# Editing a nanobody against dual specificity protein phosphatase 15

Target, vertebrate dual specificity protein phosphatase 15: MPNHKLPGTLFQVLDGLFLGNIRDSTDKEALQANNITHILSIHDTAREALEGITYLCIQAVDTPYQNITQHFKECIHFIHRCRLDGKCCLVHCLAGVSRSVTVVVAYMMTVTELTCEEALFAVKAARSCANPNLGFQQQLQIFQVTDLTEDISKCVRIRMKLRGQVGCVTKTN

Starting nanobody, numbered sequentially along its chain: QVQLVESGGGLVQAGGSLRLSCAASGSIANADFLGWYRQAPGKQRELVAAILIGGPIIYADSVKGRFTLSRDNAKNTVYLQMNSLKPEDTAVYYCNVLLITPYWGQGTQVTVSS

Folding the sequences together gives this model.
């Protein structure tokens, strides 16, 4: 079975969803090898670095007091749209440990019914250094109980139906 | 689009065993996530066990050592072997497959009598 570990520091978390650090985000050879066409950059100087890539750039610092929840909906839609289109997305921050991991955990919690702890465990299985700061972990726990069950889940479900994607099963809850 | 059909549920005495099966109508070889959730009356649905992309398996703490999750890609089937069953394992068990989007079975009842 192909494993999640790939050349360099890129790690596949889900089919078409990768985590990495800032060097991975400009490693053209690794990006091409993994068919990455979308980059979600989340760190304090996030900007579009390469031509021919579809970007979402989010300014965020790696501190417990940074409100990262405010970006979850936008980030989740960017990732999910990319994957529904059959394309591949890299989510990265500076070190690929805290900010980018937090976004991917929020995404996994949205498309599954995993708790924050379960989703983080799954991400650590793919990228062992994954370790969101404690404030981000708290924000994920709040997201688990307040936002996930209502607005974002409805938006994802509605987009799937409107776009005619595979899957007759709707999320229940 | 993938349809999931669970089987193998039923009534069993405490200490007994059951094997749940989830047959998918399409390929599950590239699934992001394959597993089982359960929901007891009056409780929230919870993860029981899941196979992640790349092969790691997660088990809920309450079932570790008693339940074994496996897959047969040739048959597009996921199995949950449940041993040493307890009354608190009584629930509806749902198969879940993530192929970019989540697919759910209709659920199968497991009842463990004391």
């Amino acid at each position: 079975m192909p494993n999640h570990k790939l050349p360099g520091t890129l790690f596949q978390v889900l089919d078409g969803l990768f985590l990495g650090n800032i060097r991975d985000s400009t490693d053209k050879e690794a990006l091409q090898a993994n068919n990455i066409t979308h980059i979600l950059s989340i760190h304090d100087t996030a900007r579009e670095a390469l031509e021919g890539i579809t970007y979402l750039c989010i300014q965020a610092v790696d501190t417990p007091y940074q409100n990262i929840t405010q970006h979850f909906k936008e980030c989740i839609h960017f990732i999910h749209r990319c994957r529904l289109d059959g394309k591949c997305c890299l989510v990265h921050c500076l070190a690929g440990v805290s900010r980018s991991v937090t976004v991917v955990v929020a995404y996994m919690m949205t498309v599954t019914e995993l708790t924050c702890e379960e989703a983080l465990f799954a991400v650590k299985a793919a990228r062992s250094c994954a370790n969101p700061n404690l404030g981000f972990q708290q924000q994920l726990q709040i997201f688990q109980v307040t936002d996930l069950t209502e607005d974002i889940s409805k938006c994802v479900r509605i987009r799937m139906k409107l776009r005619g994607q595979v899957g007759c099963v709707t999320k229940t809850n | 689009q993938v349809q999931l059909v669970e089987s193998g549920g039923g009534l069993v005495q405490a200490g007994g065993s059951l094997r749940l099966s989830c047959a998918a109508s399409g390929s599950i070889a590239n699934a992001d996530f394959l597993g089982w959730y359960r929901q007891a009356p009056g409780k929230q649905r919870e993860l029981v066990a899941a196979i992640l992309i790349g092969g790691p398996i997660i088990y809920a703490d309450s079932v570790k050592g008693r339940f074994t999750l496996s897959r047969d890609n040739a048959k597009n089937t996921v199995y949950l072997q449940m041993n040493s069953l307890k009354p608190e394992d009584t629930a509806v068990y749902y198969c879940n497959v993530l192929l970019i989007t989540p697919y759910w079975g209709q659920g199968t009842q497991v009842t463990v009598s004391s």

Every structure and outcome here reflects a computational prediction, not a laboratory measurement.

## Ile100→Gln

Q: The nanobody's Ile100, in CDR3, rests against the target's Arg83 and Leu84. Is Ile100→Gln bad news for binding?

A: Yes, predicted binding suffers badly, and the edit is dropped. No reliable complex emerges. Leucine and the hydrocarbon stem of arginine offer a greasy surface, which probably suits a polar amide poorly.

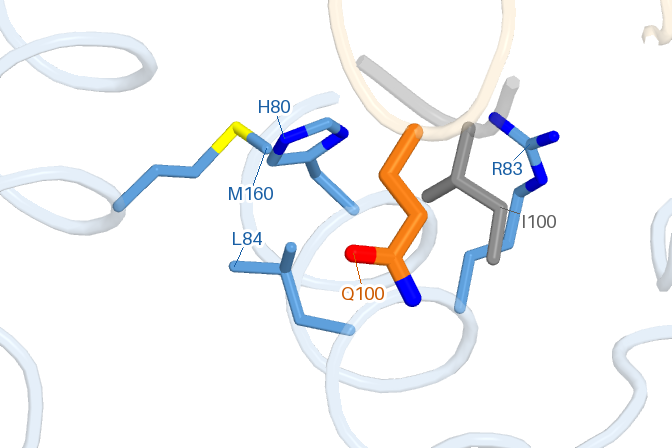
Ile100→Gln near the target's Arg83 and Leu84, with the old side chain gray, the new one orange and target residues blue. Only one of the repeated predictions is pictured each time, with dashes for its possible hydrogen bonds; the description keeps to bonds found in a majority of the models.

## Leu52→Ile

Q: Leu52, in the binder's CDR2, touches the target's Ala122. Briefly: Leu52→Ile and binding?

A: Essentially no predicted effect, so leucine stays. Isoleucine keeps that contact, and a shift in pose brings the binder's Pro56 against the target's Phe121. These equally sized hydrophobic residues seem interchangeable here.

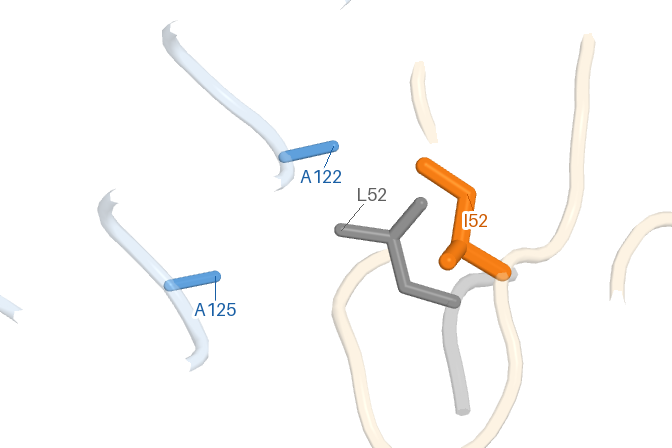
Leu52→Ile beside the target's Ala122 and Ala125.

## Phe33→Ile + Ile100→Asp + Thr101→Leu

Q: Phe33, in CDR1, lies against the target's Leu114, Ile100 meets its Arg83 and Leu84, and Thr101 grazes its His80 and Leu84. Does this variant hold on as well as the parent sequence?

A: No, it is predicted to hold far less well and is discarded. Its placement is uncertain. Given the glutamine result, aspartate at 100 is a suspect despite the nearby arginine, but the edits cannot be separated.

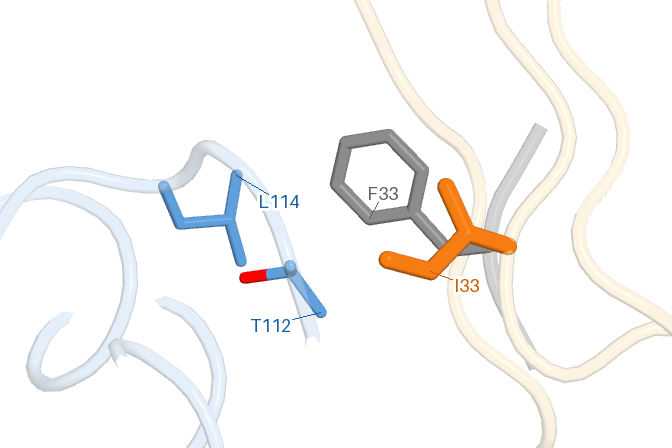
Phe33→Ile beside the target's Thr112 and Leu114.

## Gly54→Thr

Q: Gly54, in CDR2, only brushes the target's Pro2. Compared with the parent sequence, does Gly54→Thr improve binding?

A: Yes, predicted binding improves greatly, and this becomes the parent sequence. The nanobody repositions, with Thr54 contacting the target's Val13 and hydrogen bonding to the backbone of its Ala122. Threonine's methyl and hydroxyl groups plausibly supply a grip that glycine cannot.

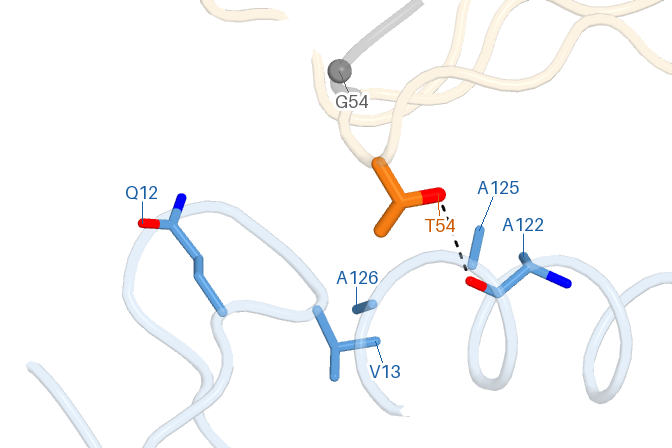
Gly54→Thr near the target's Val13 and Ala122, with the old binder laid onto the new pose.

## Leu52→Tyr + Leu98→His

Q: Leu52 touches the target's Ala122, and Leu98, in CDR3, touches its Val111. Are these edits likely to make the binder stickier?

A: No, it is expected to be much less sticky, and neither is kept. Tyr52 contacts the target's Leu114 and Ala122 and hydrogen bonds to its Glu118 backbone. His98 meets the target's Val111 and Thr112, hydrogen bonding to the Val111 backbone. The binder's Leu47 loses the target's Leu114. Burying polar groups may cost more than the new bonds repay, though either edit could be responsible.

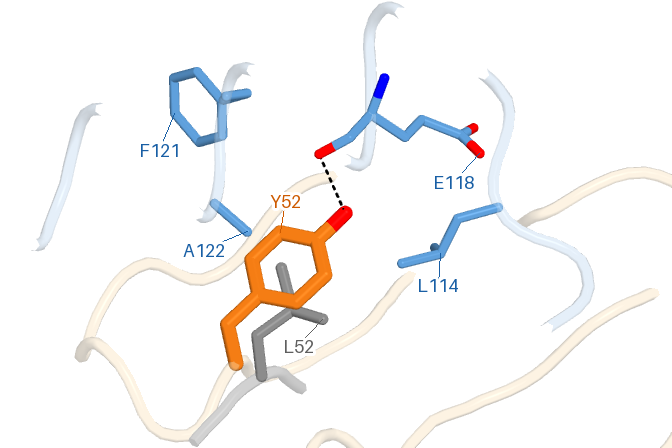
Leu52→Tyr among the target's Leu114, Glu118, Phe121 and Ala122.

## Ile58→Val + Thr101→Val + Pro102→Leu

Q: Ile58, in CDR2, leans on the target's Glu118 and Phe121. In CDR3, Thr101 skims the target's His80, Leu84 and Met160, and Pro102 its Val111. Do these edits spell trouble for binding?

A: Yes, modelled binding falls sharply, so the parent sequence stands. There is no trustworthy pose to explain why. A shorter residue at 58 might lose packing, or leucine at 102 might disturb the loop.

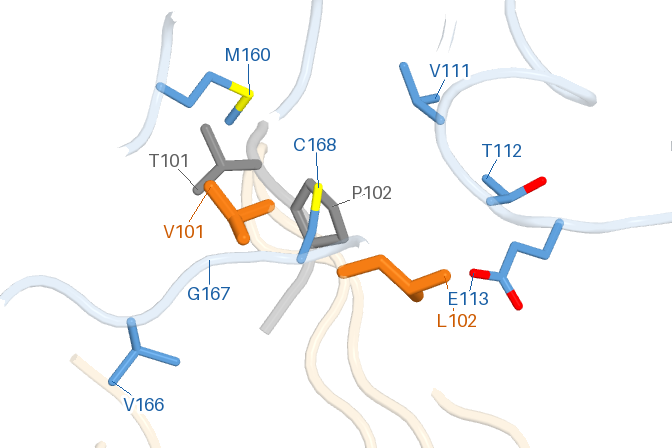
Pro102→Leu + Thr101→Val near the target's Val111, Thr112 and Met160.

## Pro56→Val + Ile58→Leu + Thr101→Ile

Q: In CDR2, Pro56 contacts the target's Phe121 and Ala125, and Ile58 its Glu118 and Phe121. Thr101 sits loosely by the target's His80, Leu84 and Met160. In brief, what do these edits do to binding?

A: They improve it in the prediction, and all carry forward. In an altered pose, Val56 touches the target's Ala125, Leu58 bridges its Leu114 and Phe121, and Ile101 grazes its His80, Leu84 and Cys155. The binder's Leu52 loosens from the target's Ala122. A better hydrophobic fit is plausible, but no single edit can take the credit.

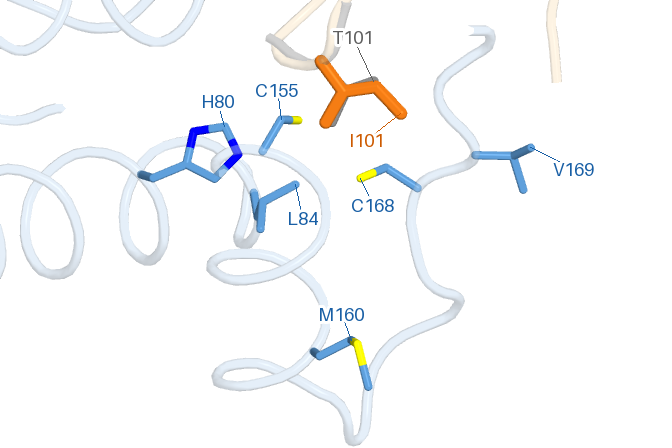
Thr101→Ile near the target's His80, Leu84, Cys155 and Met160.

## Leu52→Phe + Pro102→Ser

Q: Leu52 now only skims the target's Met108 and Ala122, and Pro102 its Val111. Does this variant grip as well as the parent sequence?

A: Yes, and it is predicted to grip better, so both edits are kept. Phe52 spans the target's Leu114 and Ala122, while Ser102 stays peripheral. The ring may fill space that leucine leaves open.

The pose adjusts too. The binder's framework Tyr37 moves its hydrogen bond from the target's Thr112 backbone to that of Leu114. Thr54 trades the target's Val13 for Ala126, Val56 gains the target's Phe121, and Leu47 loses the target's Leu114.

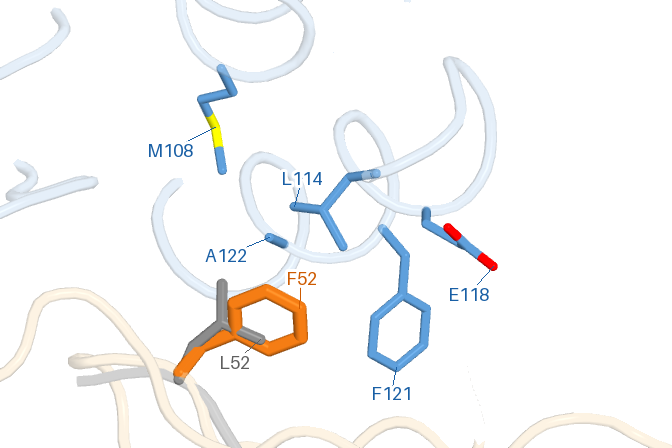
Leu52→Phe among the target's Met108, Leu114 and Ala122.

## Asp32→Gly

Q: Asp32, in CDR1, touches the target's Leu14, hydrogen bonds to its Asp15 backbone and forms a salt bridge with its Arg83. Does Asp32→Gly bind better than the parent sequence?

A: No, predicted binding is on a par, and aspartate stays. Gly32 merely brushes the target's Leu14, but the binder's Phe52 gains the target's Phe121, and Ile53 gains its Gln12 and Val13. That packing may compensate, or the polar bonds may be worth little in competition with water.

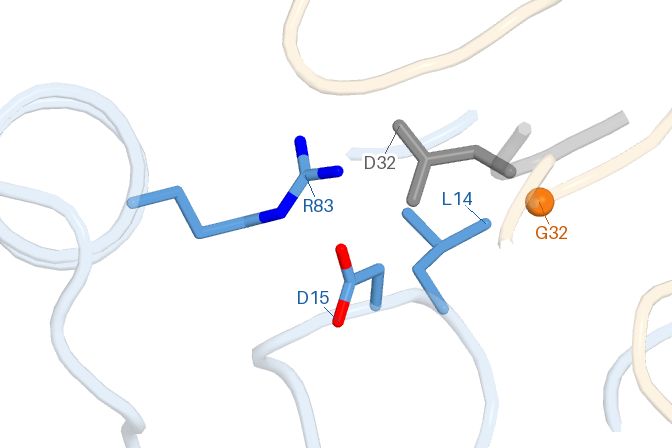
Asp32→Gly beside the target's Leu14, Asp15 and Arg83.

## Ile100→Val

Q: Ile100 still rests on the target's Arg83 and Leu84. Is Ile100→Val likely to make the binder stickier?

A: No, predicted binding is about unchanged, and isoleucine remains. Valine keeps the same partners. Set beside glutamine, this suggests that hydrophobic character matters more here than exact length.

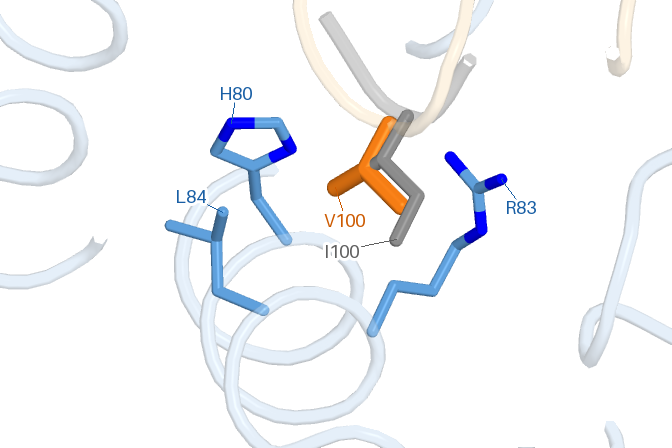
Ile100→Val beside the target's His80, Arg83 and Leu84.

## Val56→Leu + Ile101→Gly

Q: Val56 contacts the target's Phe121 and Ala125, and Ile101 now lies against its Met160. Is this pair of edits bad news for binding?

A: Yes, predicted binding suffers, and both are rejected. Leu56 adds the target's Ala122, while Gly101 makes no lasting contact. As the pose moves, the binder's Thr54 swaps the target's Ala126 for Val13, Tyr37 loses its bond to the target's Leu114 backbone, and Leu98 leaves the target's Thr112. Crowding at 56 or lost packing at 101 could each explain the decline.

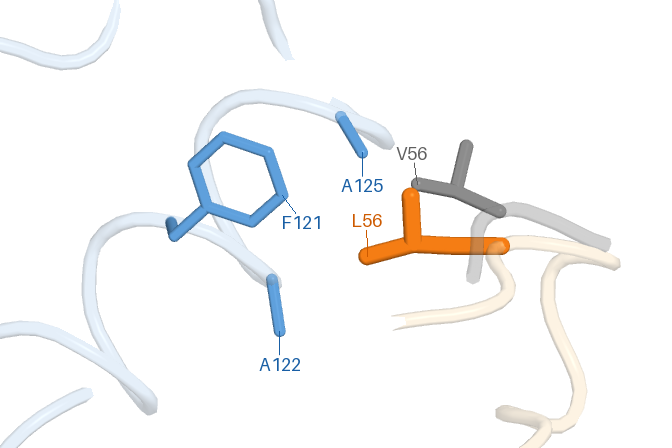
Val56→Leu beside the target's Phe121, Ala122 and Ala125.

## Phe52→Leu + Ile100→Val

Q: Phe52 spans the target's Leu114 and Ala122, while Ile100 meets its Arg83 and Leu84. Briefly: these edits and binding?

A: They impair it in the prediction and are not kept. Val100 retains its partners, but Leu52 holds only the target's Ala122. The binder's Leu47 regains the target's Leu114, while Tyr37 loses its backbone bond there and Leu98 loses the target's Thr112. Since Ile100→Val alone is neutral, removing the ring at 52 is the likely cause.

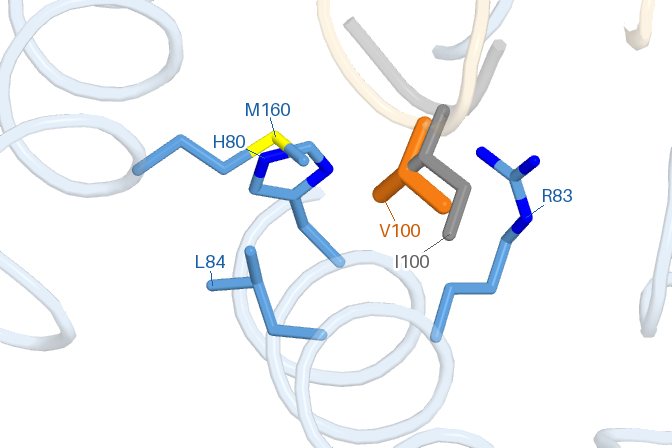
Ile100→Val near the target's Arg83, Leu84 and Met160.

## Ile53→Phe

Q: Ile53, in CDR2, lies on the target's Leu14 and Asp15. Does the Ile53→Phe variant hold on as well as before?

A: Yes, about as well by prediction, and the parent sequence is retained. Phe53 extends to the target's Gln12 and Val13, and Phe52 picks up its Phe121. Why the wider contact brings no gain is unclear.

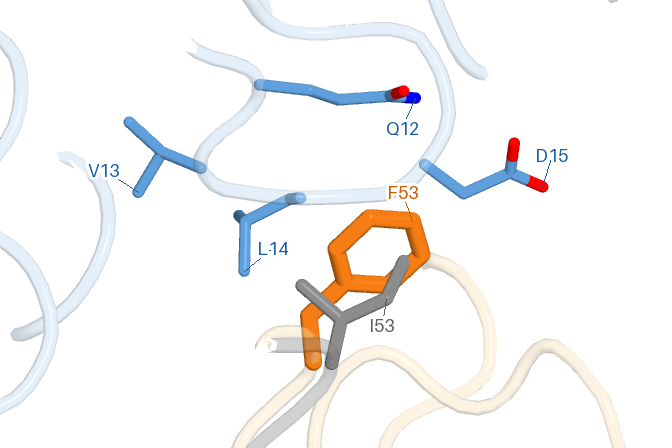
Ile53→Phe along the target's Gln12, Val13, Leu14 and Asp15.

## Asn30→Lys + Ile53→Tyr

Q: Asn30, in CDR1, grazes the target's Asp15, and Ile53 contacts its Leu14 and Asp15. Do these edits improve on the parent sequence?

A: No, computed binding is comparable, so neither is adopted. Lys30 stays marginal despite the nearby negative charge. Tyr53 covers the target's Gln12 through Asp15 and hydrogen bonds to Gln12, while the pose moves and the binder's Leu98 leaves the target's Thr112. This edge seems to tolerate rings without rewarding them.

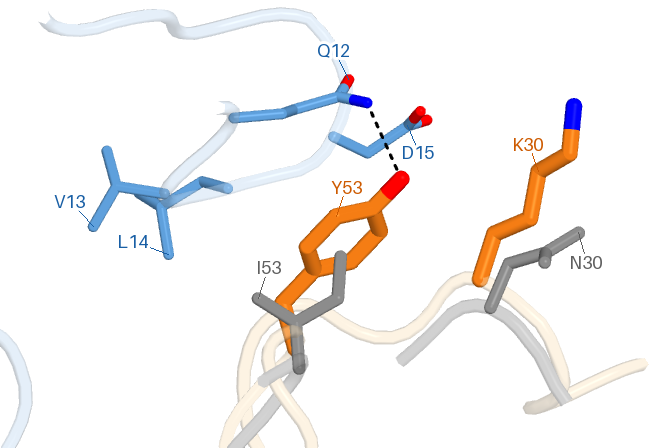
Ile53→Tyr + Asn30→Lys near the target's Gln12, Val13, Leu14 and Asp15.

## Asp32→Tyr + Phe33→Gly

Q: Asp32 engages the target's Leu14, Asp15 and Arg83, and Phe33 covers its Thr112 and Leu114. Is this variant likely to be stickier?

A: No, it is predicted to be far less sticky and is set aside. No dependable binding arrangement appears. Glycine at 32 is tolerated, so losing aspartate is probably not enough to explain this. Tyrosine's bulk or the missing ring at 33 could be responsible.

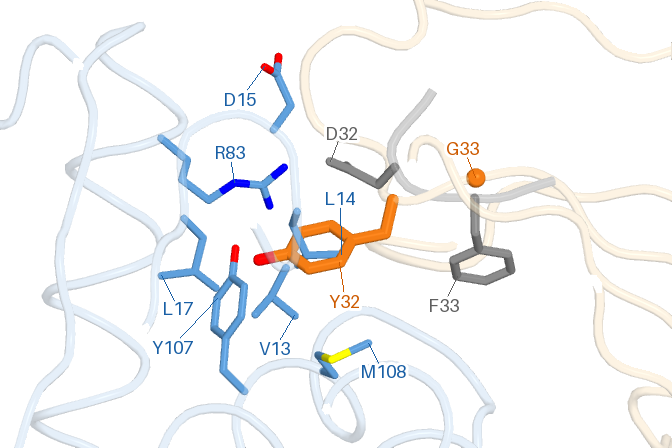
Asp32→Tyr + Phe33→Gly near the target's Leu14, Asp15 and Arg83, with the variant laid onto the earlier design's pose.

## What the target wants from a binder

The best design carries Leu52→Phe + Gly54→Thr + Pro56→Val + Ile58→Leu + Thr101→Ile + Pro102→Ser. Its interface is confidently modelled, and its predicted binding is far better than that of the starting nanobody.

Final sequence: QVQLVESGGGLVQAGGSLRLSCAASGSIANADFLGWYRQAPGKQRELVAAIFITGVILYADSVKGRFTLSRDNAKNTVYLQMNSLKPEDTAVYYCNVLLIISYWGQGTQVTVSS

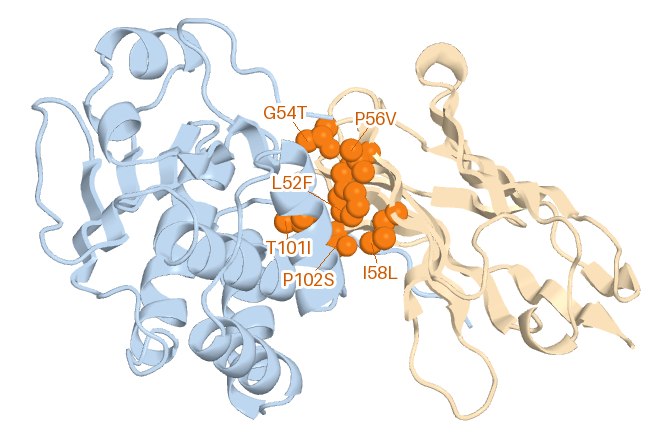
The final complex, with the target pale blue, the binder pale orange and side chains that differ from the start as orange spheres.

The predictions favor mostly hydrophobic coverage of the target's Leu114 and its helical surface from Glu118 to Ala126. In CDR2, the clearest preferences are threonine at 54, finally resting on the target's Ala125 and Ala126, and phenylalanine at 52. Val56 and Leu58 cover the target's Phe121, though their individual value is unresolved.

In CDR3, the predictions favor isoleucine or valine at 100, against the target's Arg83 and Leu84. The binder's Leu98, on the target's Val111, Ile101, on its Met160, and Phe33, on its Leu114, look worth keeping, although they are only changed alongside other edits. Framework Tyr37, Arg45 and Trp104 surround the target's Glu113, with Arg45 forming a salt bridge, but go untested.

Binder position 53 accepts larger rings, and position 32 can do without its salt bridge. The predictions argue against a polar residue at 100, glycine at 54, and assuming that extra contacts or hydrogen bonds mean tighter binding.